# Editing a nanobody against a peptidase C39-like protein

Target, a peptidase C39-like domain-containing protein from Candidatus Egerieicola: MQEIRLPYFSIEGCFGGSQSWMLDPQMRLGGCAALTACDLCIYLSLQKGYSSLFPFAGEPLTKQVYRKFSGIMKPYLHPRITGVDTLKLFLDGFRQYLAAIPHPLLRLSPLYGDRPVEEAEQGIAERLQDGFPLPCLVLNHKDKAFSDFVWHWFLILGCREKKGRFQVLAATYGEGVWLDFARLWDTGFARKGGLILAEGCRE

Starting nanobody, numbered sequentially along its chain: EVQLQASGGGLVQAGGSLRLSCAASRSISGDPYSGWYRQAPGKQRELVASINIKGLIEYPDSVKGRFAISRDNAENTVYLQMNSLKPEDTAVYYCNTIDAEGEEFWGQGTQVTVSS

Predicted starting complex, target first:
Amino acid sequence: MQEIRLPYFSIEGCFGGSQSWMLDPQMRLGGCAALTACDLCIYLSLQKGYSSLFPFAGEPLTKQVYRKFSGIMKPYLHPRITGVDTLKLFLDGFRQYLAAIPHPLLRLSPLYGDRPVEEAEQGIAERLQDGFPLPCLVLNHKDKAFSDFVWHWFLILGCREKKGRFQVLAATYGEGVWLDFARLWDTGFARKGGLILAEGCRE
Amino acid sequence: EVQLQASGGGLVQAGGSLRLSCAASRSISGDPYSGWYRQAPGKQRELVASINIKGLIEYPDSVKGRFAISRDNAENTVYLQMNSLKPEDTAVYYCNTIDAEGEEFWGQGTQVTVSS
């Protein structure tokens, strides 16, 4: 398959935003869901014209602006002791944000982590082909290679096939990292995360 | 089977300090939640401190600034440092942890008695 890599934004030399920039300790430790929603909104505003999603679209994209936007998103996807640890919590919170802004024109659906890996790979490729990054939740994971993604939300913004392996480009903490998706999906735990599928809608 | 052993309770004068320990029989590094609770006679069990796998910590207003929870994954132990103790802190203190599958495990209580 052809490599897909969405034209992701930079903030002060970093690849997208970083949770480490939060001055609020709760957001710095537990804000990954809110920040992943912010990242999606910024991307869709800048690259697909969904300007209502990002209230600061007319300003230079700085760490300060990113923190301001995180403050707006926080009430909808606030840090909590158990985390935004289900796709439903993410969907419910983000949909409330969307309902509070004019003409979001965005439809969201879950792809649960217990689905076959081939179904998830197809869904990722289709969303990225249409220009939509995917929020992804990983809870626990058996493979220590993914320890930086445990109990974590991040954005998928690319995919490729390399030596017969489907890989995804994950954006988190101001960096992009290529991950073997089948290994990532095979967490080894019954309790799983999954993906959020976003698409435009004309209503 | 997971066992949690709570210890460190005792009798202390008001204004004093105690450190409670909750030792687990297995690794707790993958457990998303650990907490300390207390129950005074005739009252419902109440949360006094919680910590999650990301290090996020919560305290109720009644103990904030006086109690500190920590988790030592190398020792498989959850601690509660209690400072500036008051008679109303008198209770049996219980620890718990929740594993990655959502199963709760509770320790035996340890008695804390704060004299005026």

The site consists mostly of target loops, with strand residues Trp151 and His152 and part of a helix. The binder's CDR1 touches target Ile81, Asn140 and Trp151, its CDR2 runs from Gln26 across Ile81 to Trp151, and its CDR3 reaches Asn140 and the Phe189–Arg191 loop.

All structures and binding effects here are computed predictions, not measurements. Each variant is compared with the parent sequence, the best design up to that point.

## P32I + G102R

This variant scores below the parent sequence and has no reliable pose. In the parent, binder Pro32 in CDR1 packs against target Trp151, while binder Gly102 in CDR3 makes no steady contact. Either edit could disturb its loop's shape.

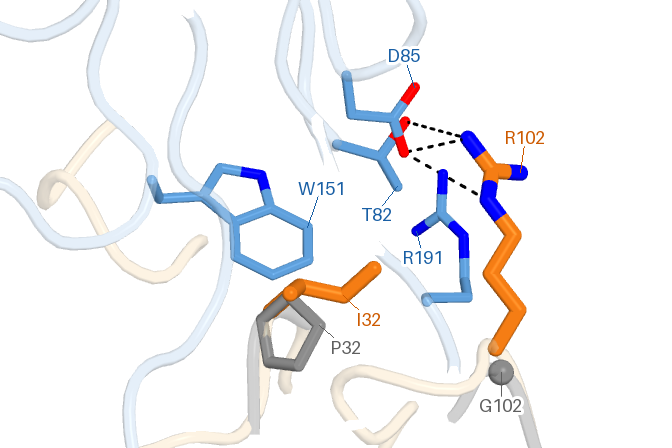
P32I + G102R near target Asp85, Trp151 and Arg191, with old side chains gray, new ones orange and target residues blue. Throughout, dashed lines are the polar contacts of just the one model drawn; the description keeps to bonds found in a majority of the models.

## S50F

S50F scores below the parent sequence. Binder Ser50 in CDR2 lies against target Ile81, but the phenylalanine variant finds no dependable placement. Although a phenyl ring suits isoleucine chemically, there may be too little room for it.

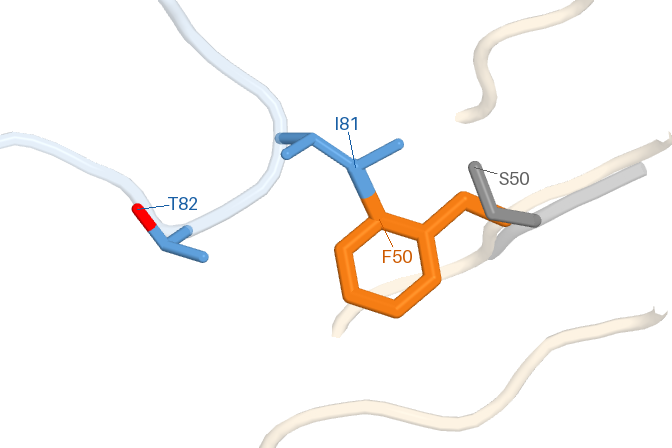
S50F beside target Ile81 and Thr82.

## E58V + A100W

The pair scores below the parent sequence. Binder Glu58 in CDR2 rests on target Ile81, and binder Ala100 in CDR3 fits against target Asn140 and Phe189. The variant's pose is uncertain. Tryptophan could crowd the alanine's space, but the valine may also contribute.

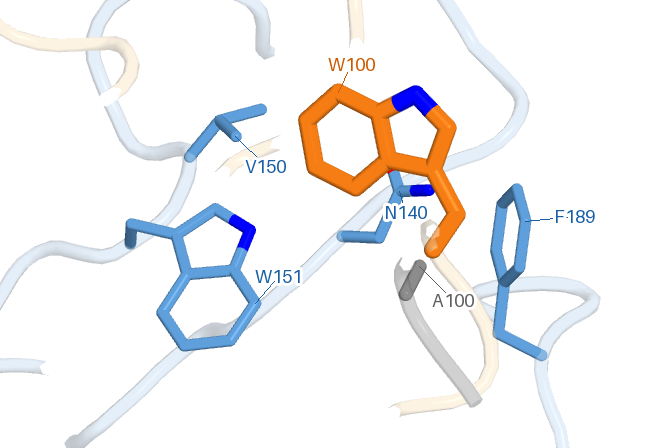
A100W among target Asn140, Trp151 and Phe189.

## E101L

With leucine here, the design scores below the parent sequence. Binder Glu101 packs on target Phe189 and Ala190 and hydrogen-bonds to the backbone of Ala190 and Arg191. A leucine side chain cannot make those bonds, which may explain why no clear pose emerges.

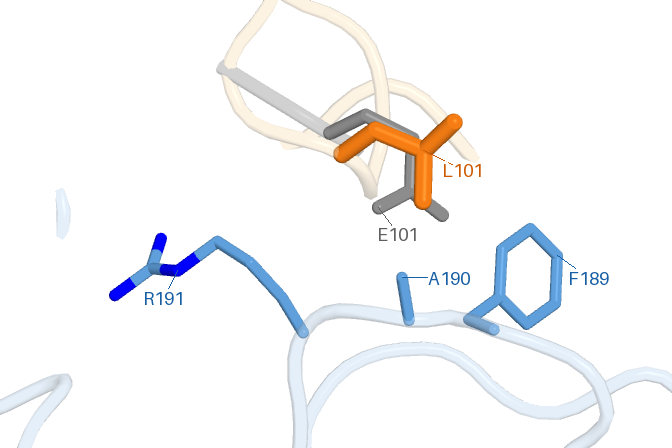
E101L beside target Phe189, Ala190 and Arg191.

## E58I + E101D

This variant scores level with the parent sequence, which is kept. Binder Ile58 still packs on target Ile81. Binder Asp101 loses the contact with target Phe189 but keeps the bonds to the Ala190 and Arg191 backbone, suggesting that a shorter carboxylate can serve. Elsewhere, binder Tyr33 gains target Thr82, and binder Leu56 trades target Pro79 for Leu29.

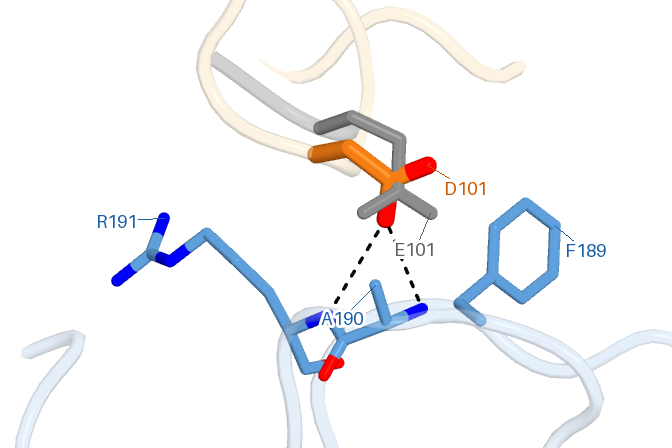
E101D beside target Phe189, Ala190 and Arg191.

## K54L + A100G

Together these edits score below the parent sequence. Binder Lys54 in CDR2 packs on target Trp151 and hydrogen-bonds to its backbone and to His152. Leucine lacks the amine, and glycine removes the methyl group facing target Asn140 and Phe189. With no trustworthy pose, either loss is a plausible cause.

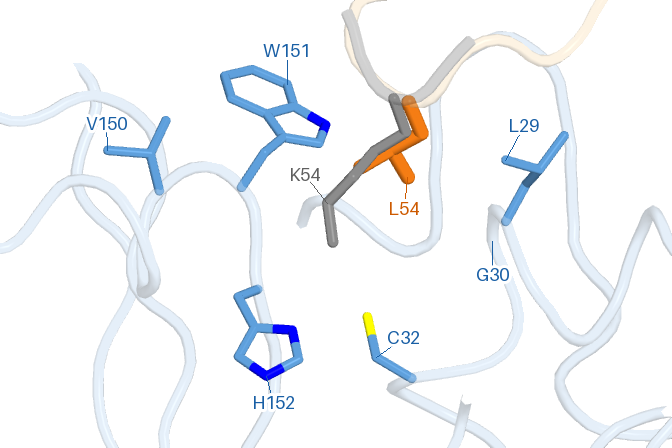
K54L near target Leu29, Trp151 and His152.

## P32M + N52V

The result scores below the parent sequence, and its binding geometry is unresolved. Methionine replaces the rigid binder proline on target Trp151. Valine replaces binder Asn52 in CDR2, which both packs on target Ile81 and bonds to its backbone. Valine might preserve the packing, but its side chain cannot hydrogen-bond.

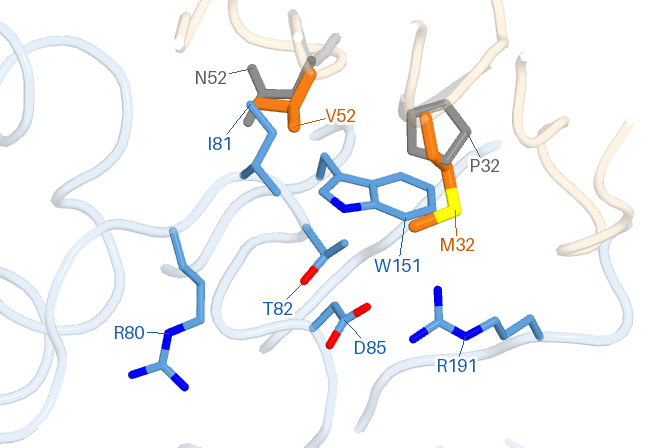
P32M + N52V laid onto the parent's pose, near target Ile81 and Trp151.

## I53Y + K54T

This CDR2 pair scores below the parent sequence. Binder Ile53 and Lys54 both lie against target Trp151, and the variant cannot be placed with confidence. Tyrosine may be too bulky, or threonine too short to reach the lysine's hydrogen-bond partners.

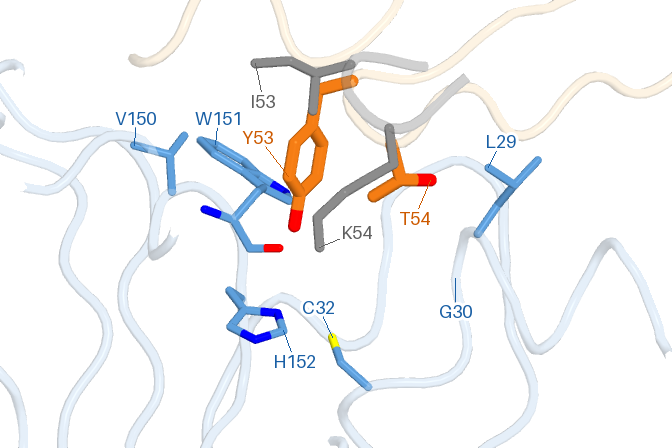
I53Y + K54T laid onto the parent's pose, near target Trp151 and His152.

## G55F + E101Y

The doubly aromatic variant scores below the parent sequence and yields no settled pose. Binder Gly55 in CDR2 only grazes target Leu29, and phenylalanine could restrict the backbone there. Tyrosine removes the binder carboxylate that bonds to target Ala190 and Arg191, a loss shared with E101L.

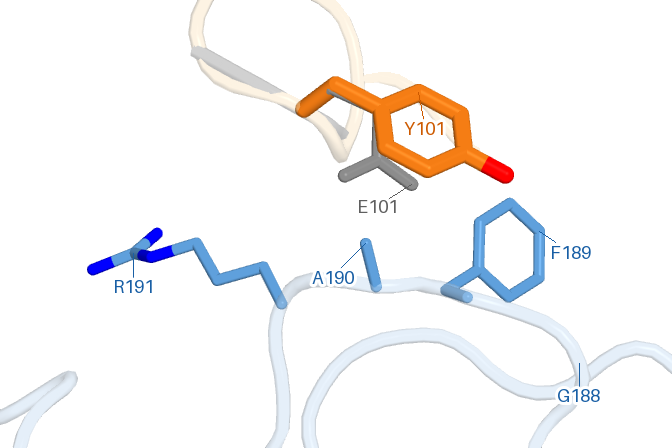
E101Y beside target Phe189, Ala190 and Arg191.

## K54Y

On its own, K54Y scores below the parent sequence. No reliable pose shows whether tyrosine could stack on target Trp151. Binder lysine's flexible, amine-tipped chain probably combines packing and hydrogen bonding in a way that tyrosine, leucine and threonine cannot.

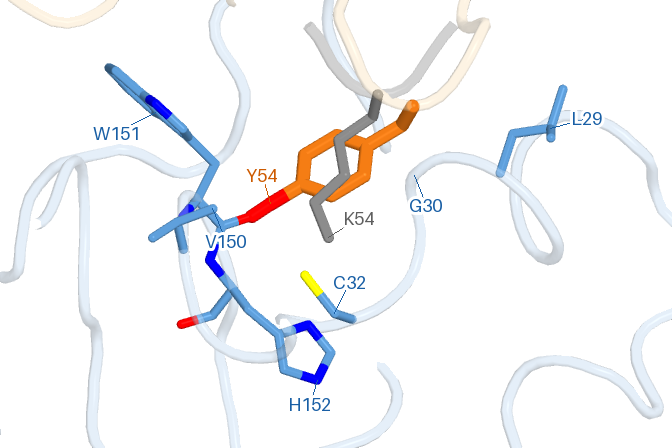
K54Y near target Leu29, Trp151 and His152.

## P32G + L56Y

This combination scores below the parent sequence. Glycine removes the binder's proline ring from target Trp151, while tyrosine enlarges binder Leu56, a CDR2 residue nestled against target Gln26, Pro79 and Arg80. The pose is uncertain, and either a looser loop or crowding could be responsible.

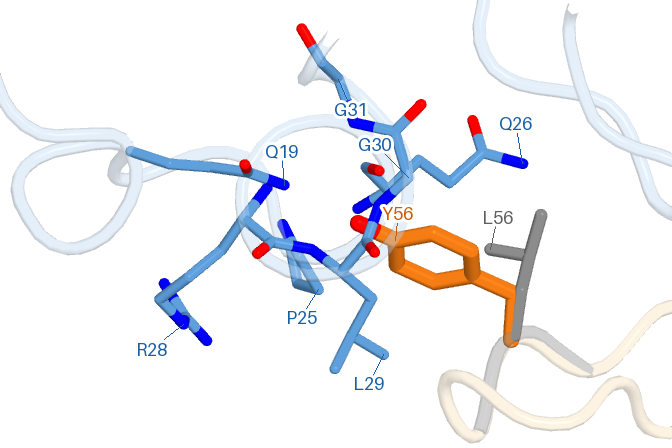
L56Y laid onto the parent's pose, near target Gln26 and Leu29.

## A100T + G102R

This variant scores far above the parent sequence and takes its place. Binder Thr100 keeps alanine's packing on target Asn140 and Phe189, adds a hydrogen bond to Asn140, and bonds through its own backbone to Arg191. Where glycine had no steady partner, binder Arg102 forms a salt bridge with target Asp85 and packs on Arg191, despite their like charges.

The new polar contacts appear to outweigh that repulsion and the loss of binder Lys54's bond to the target Trp151 backbone. Neither edit is tested alone, so the credit belongs to the pair.

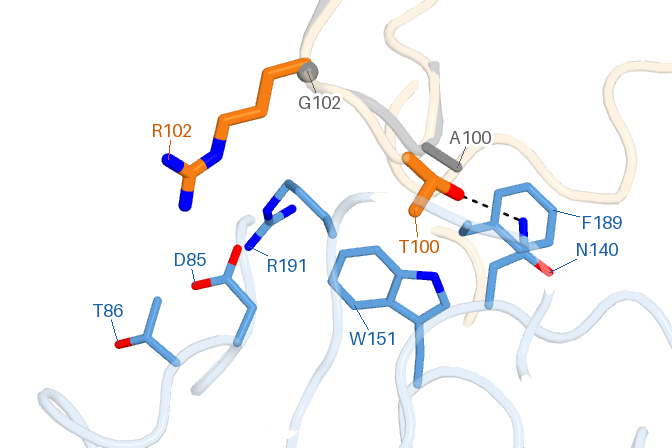
A100T + G102R among target Asp85, Asn140, Phe189 and Arg191.

## P32I

P32I scores far below the new parent sequence. The binder's proline contact with target Trp151 gives way to an unresolved pose, so isoleucine could account for the earlier P32I + G102R result. Every replacement tried here fares poorly, suggesting that proline's ring shapes CDR1 for this contact.

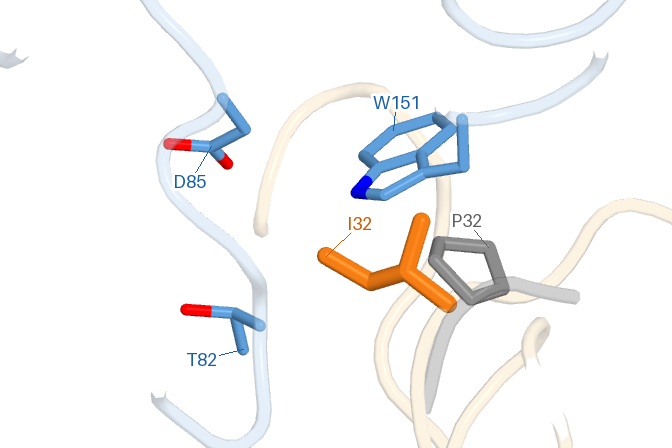
P32I near target Thr82, Asp85 and Trp151.

## Y33F + L56F

These edits score far below the parent sequence. Binder Phe33 in CDR1 packs on target Ile81 as tyrosine did. Binder Phe56 keeps target Gln26, Pro79 and Arg80, gains Leu29, and loses the Ile81 contact that leucine makes in this parent. Such modest shifts do not explain so large a drop.

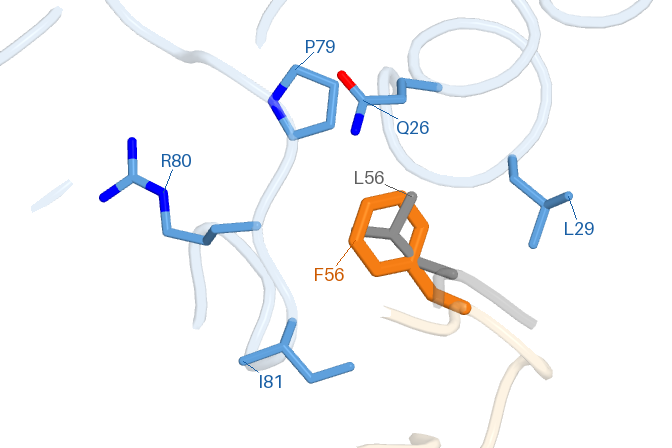
L56F among target Gln26, Leu29, Pro79, Arg80 and Ile81.

## E58L

E58L scores about even with the parent sequence and is not kept. In this parent, binder Glu58 packs on target Ile81 and bonds to its backbone, whereas leucine merely brushes it. These contacts seem to add little to predicted binding.

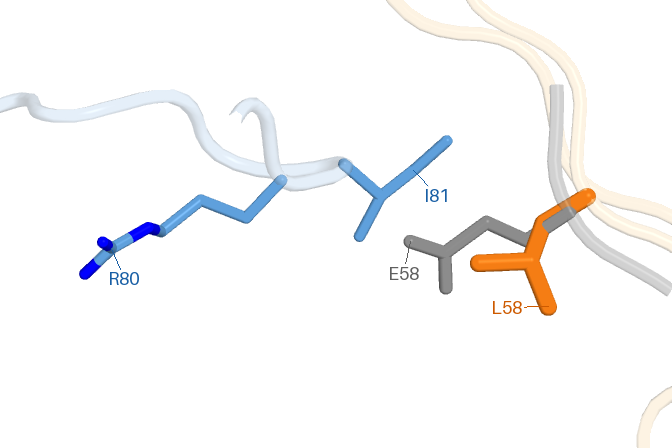
E58L beside target Arg80 and Ile81.

## Y33V

Valine scores above the parent sequence and is carried forward. Binder Tyr33 packs on target Ile81, while Val33 hardly reaches it, so the contacts do not explain the gain. A smaller side chain might let neighbouring binder residues settle more easily.

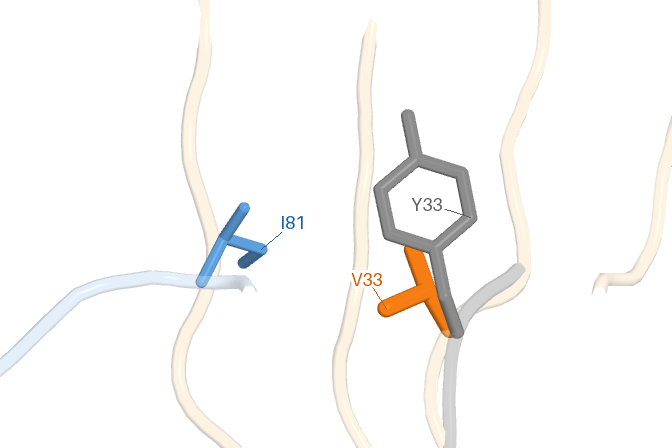
Y33V beside target Ile81.

## L56K

The lysine variant scores far below the parent sequence and has no dependable pose. Binder Leu56 packs on target Gln26, Pro79 and Arg80. Lysine gives up the branched nonpolar shape and may bring an unwelcome positive charge near Arg80.

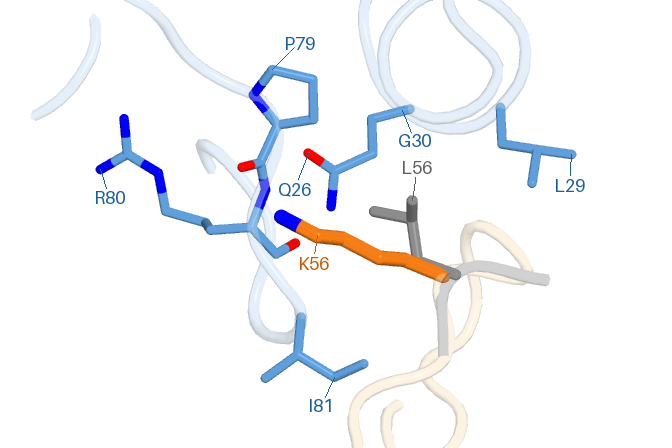
L56K laid onto the parent's pose, near target Gln26, Pro79 and Arg80.

## L56P

Proline here scores far below the parent sequence, leaving the placement uncertain. It shortens the binder's reach toward target Gln26, Pro79 and Arg80 and could distort CDR2. Taken with the lysine and aromatic variants, this suggests that leucine's size and shape both matter.

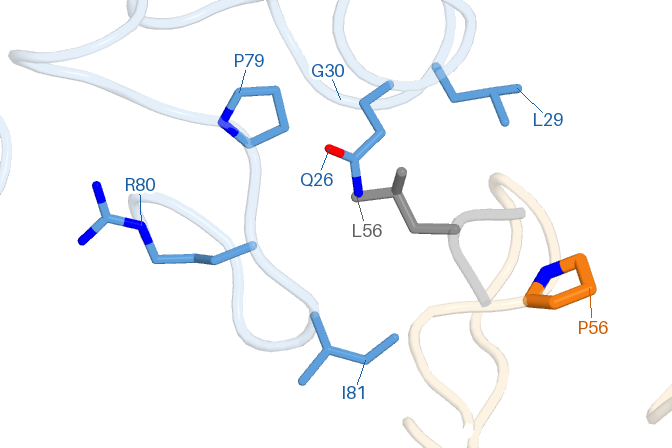
L56P laid onto the parent's pose, near target Gln26, Pro79 and Arg80.

## The final design

The best design carries Y33V + A100T + G102R. It scores far above the starting nanobody and has a confidently predicted interface.

Final sequence: EVQLQASGGGLVQAGGSLRLSCAASRSISGDPVSGWYRQAPGKQRELVASINIKGLIEYPDSVKGRFAISRDNAENTVYLQMNSLKPEDTAVYYCNTIDTEREEFWGQGTQVTVSS

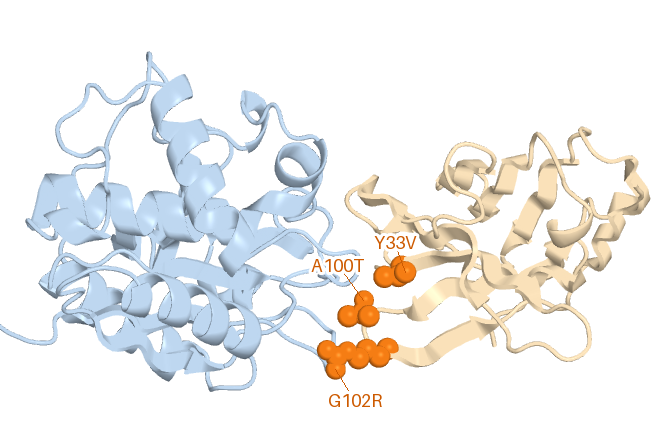
The final complex, with the target pale blue, the binder pale orange and side chains that differ from the start as orange spheres.

## What this target wants

In CDR3, the predictions favor a compact polar residue at binder position 100, a carboxylate at 101 and a long cation at 102. Thr100 bonds to target Asn140, Glu101 holds the backbone of target Ala190 and Arg191, and Arg102 pairs with target Asp85. The evidence for positions 100 and 102 is joint.

Around target Trp151, they favor keeping binder Pro32, Ile53 and Lys54. Near target Ile81, they favor small Ser50 and hydrogen-bonding Asn52, although Asn52 and Ile53 are changed only in pairs. Binder Leu56 supplies medium-sized nonpolar packing against target Gln26, Pro79 and Arg80. Binder position 33 does better with valine than tyrosine, and 58 tolerates leucine.

The predictions argue against replacing binder Pro32 or Leu56, removing the carboxylate at 101, or adding aromatic bulk. Every variant that introduces an aromatic side chain scores below its parent.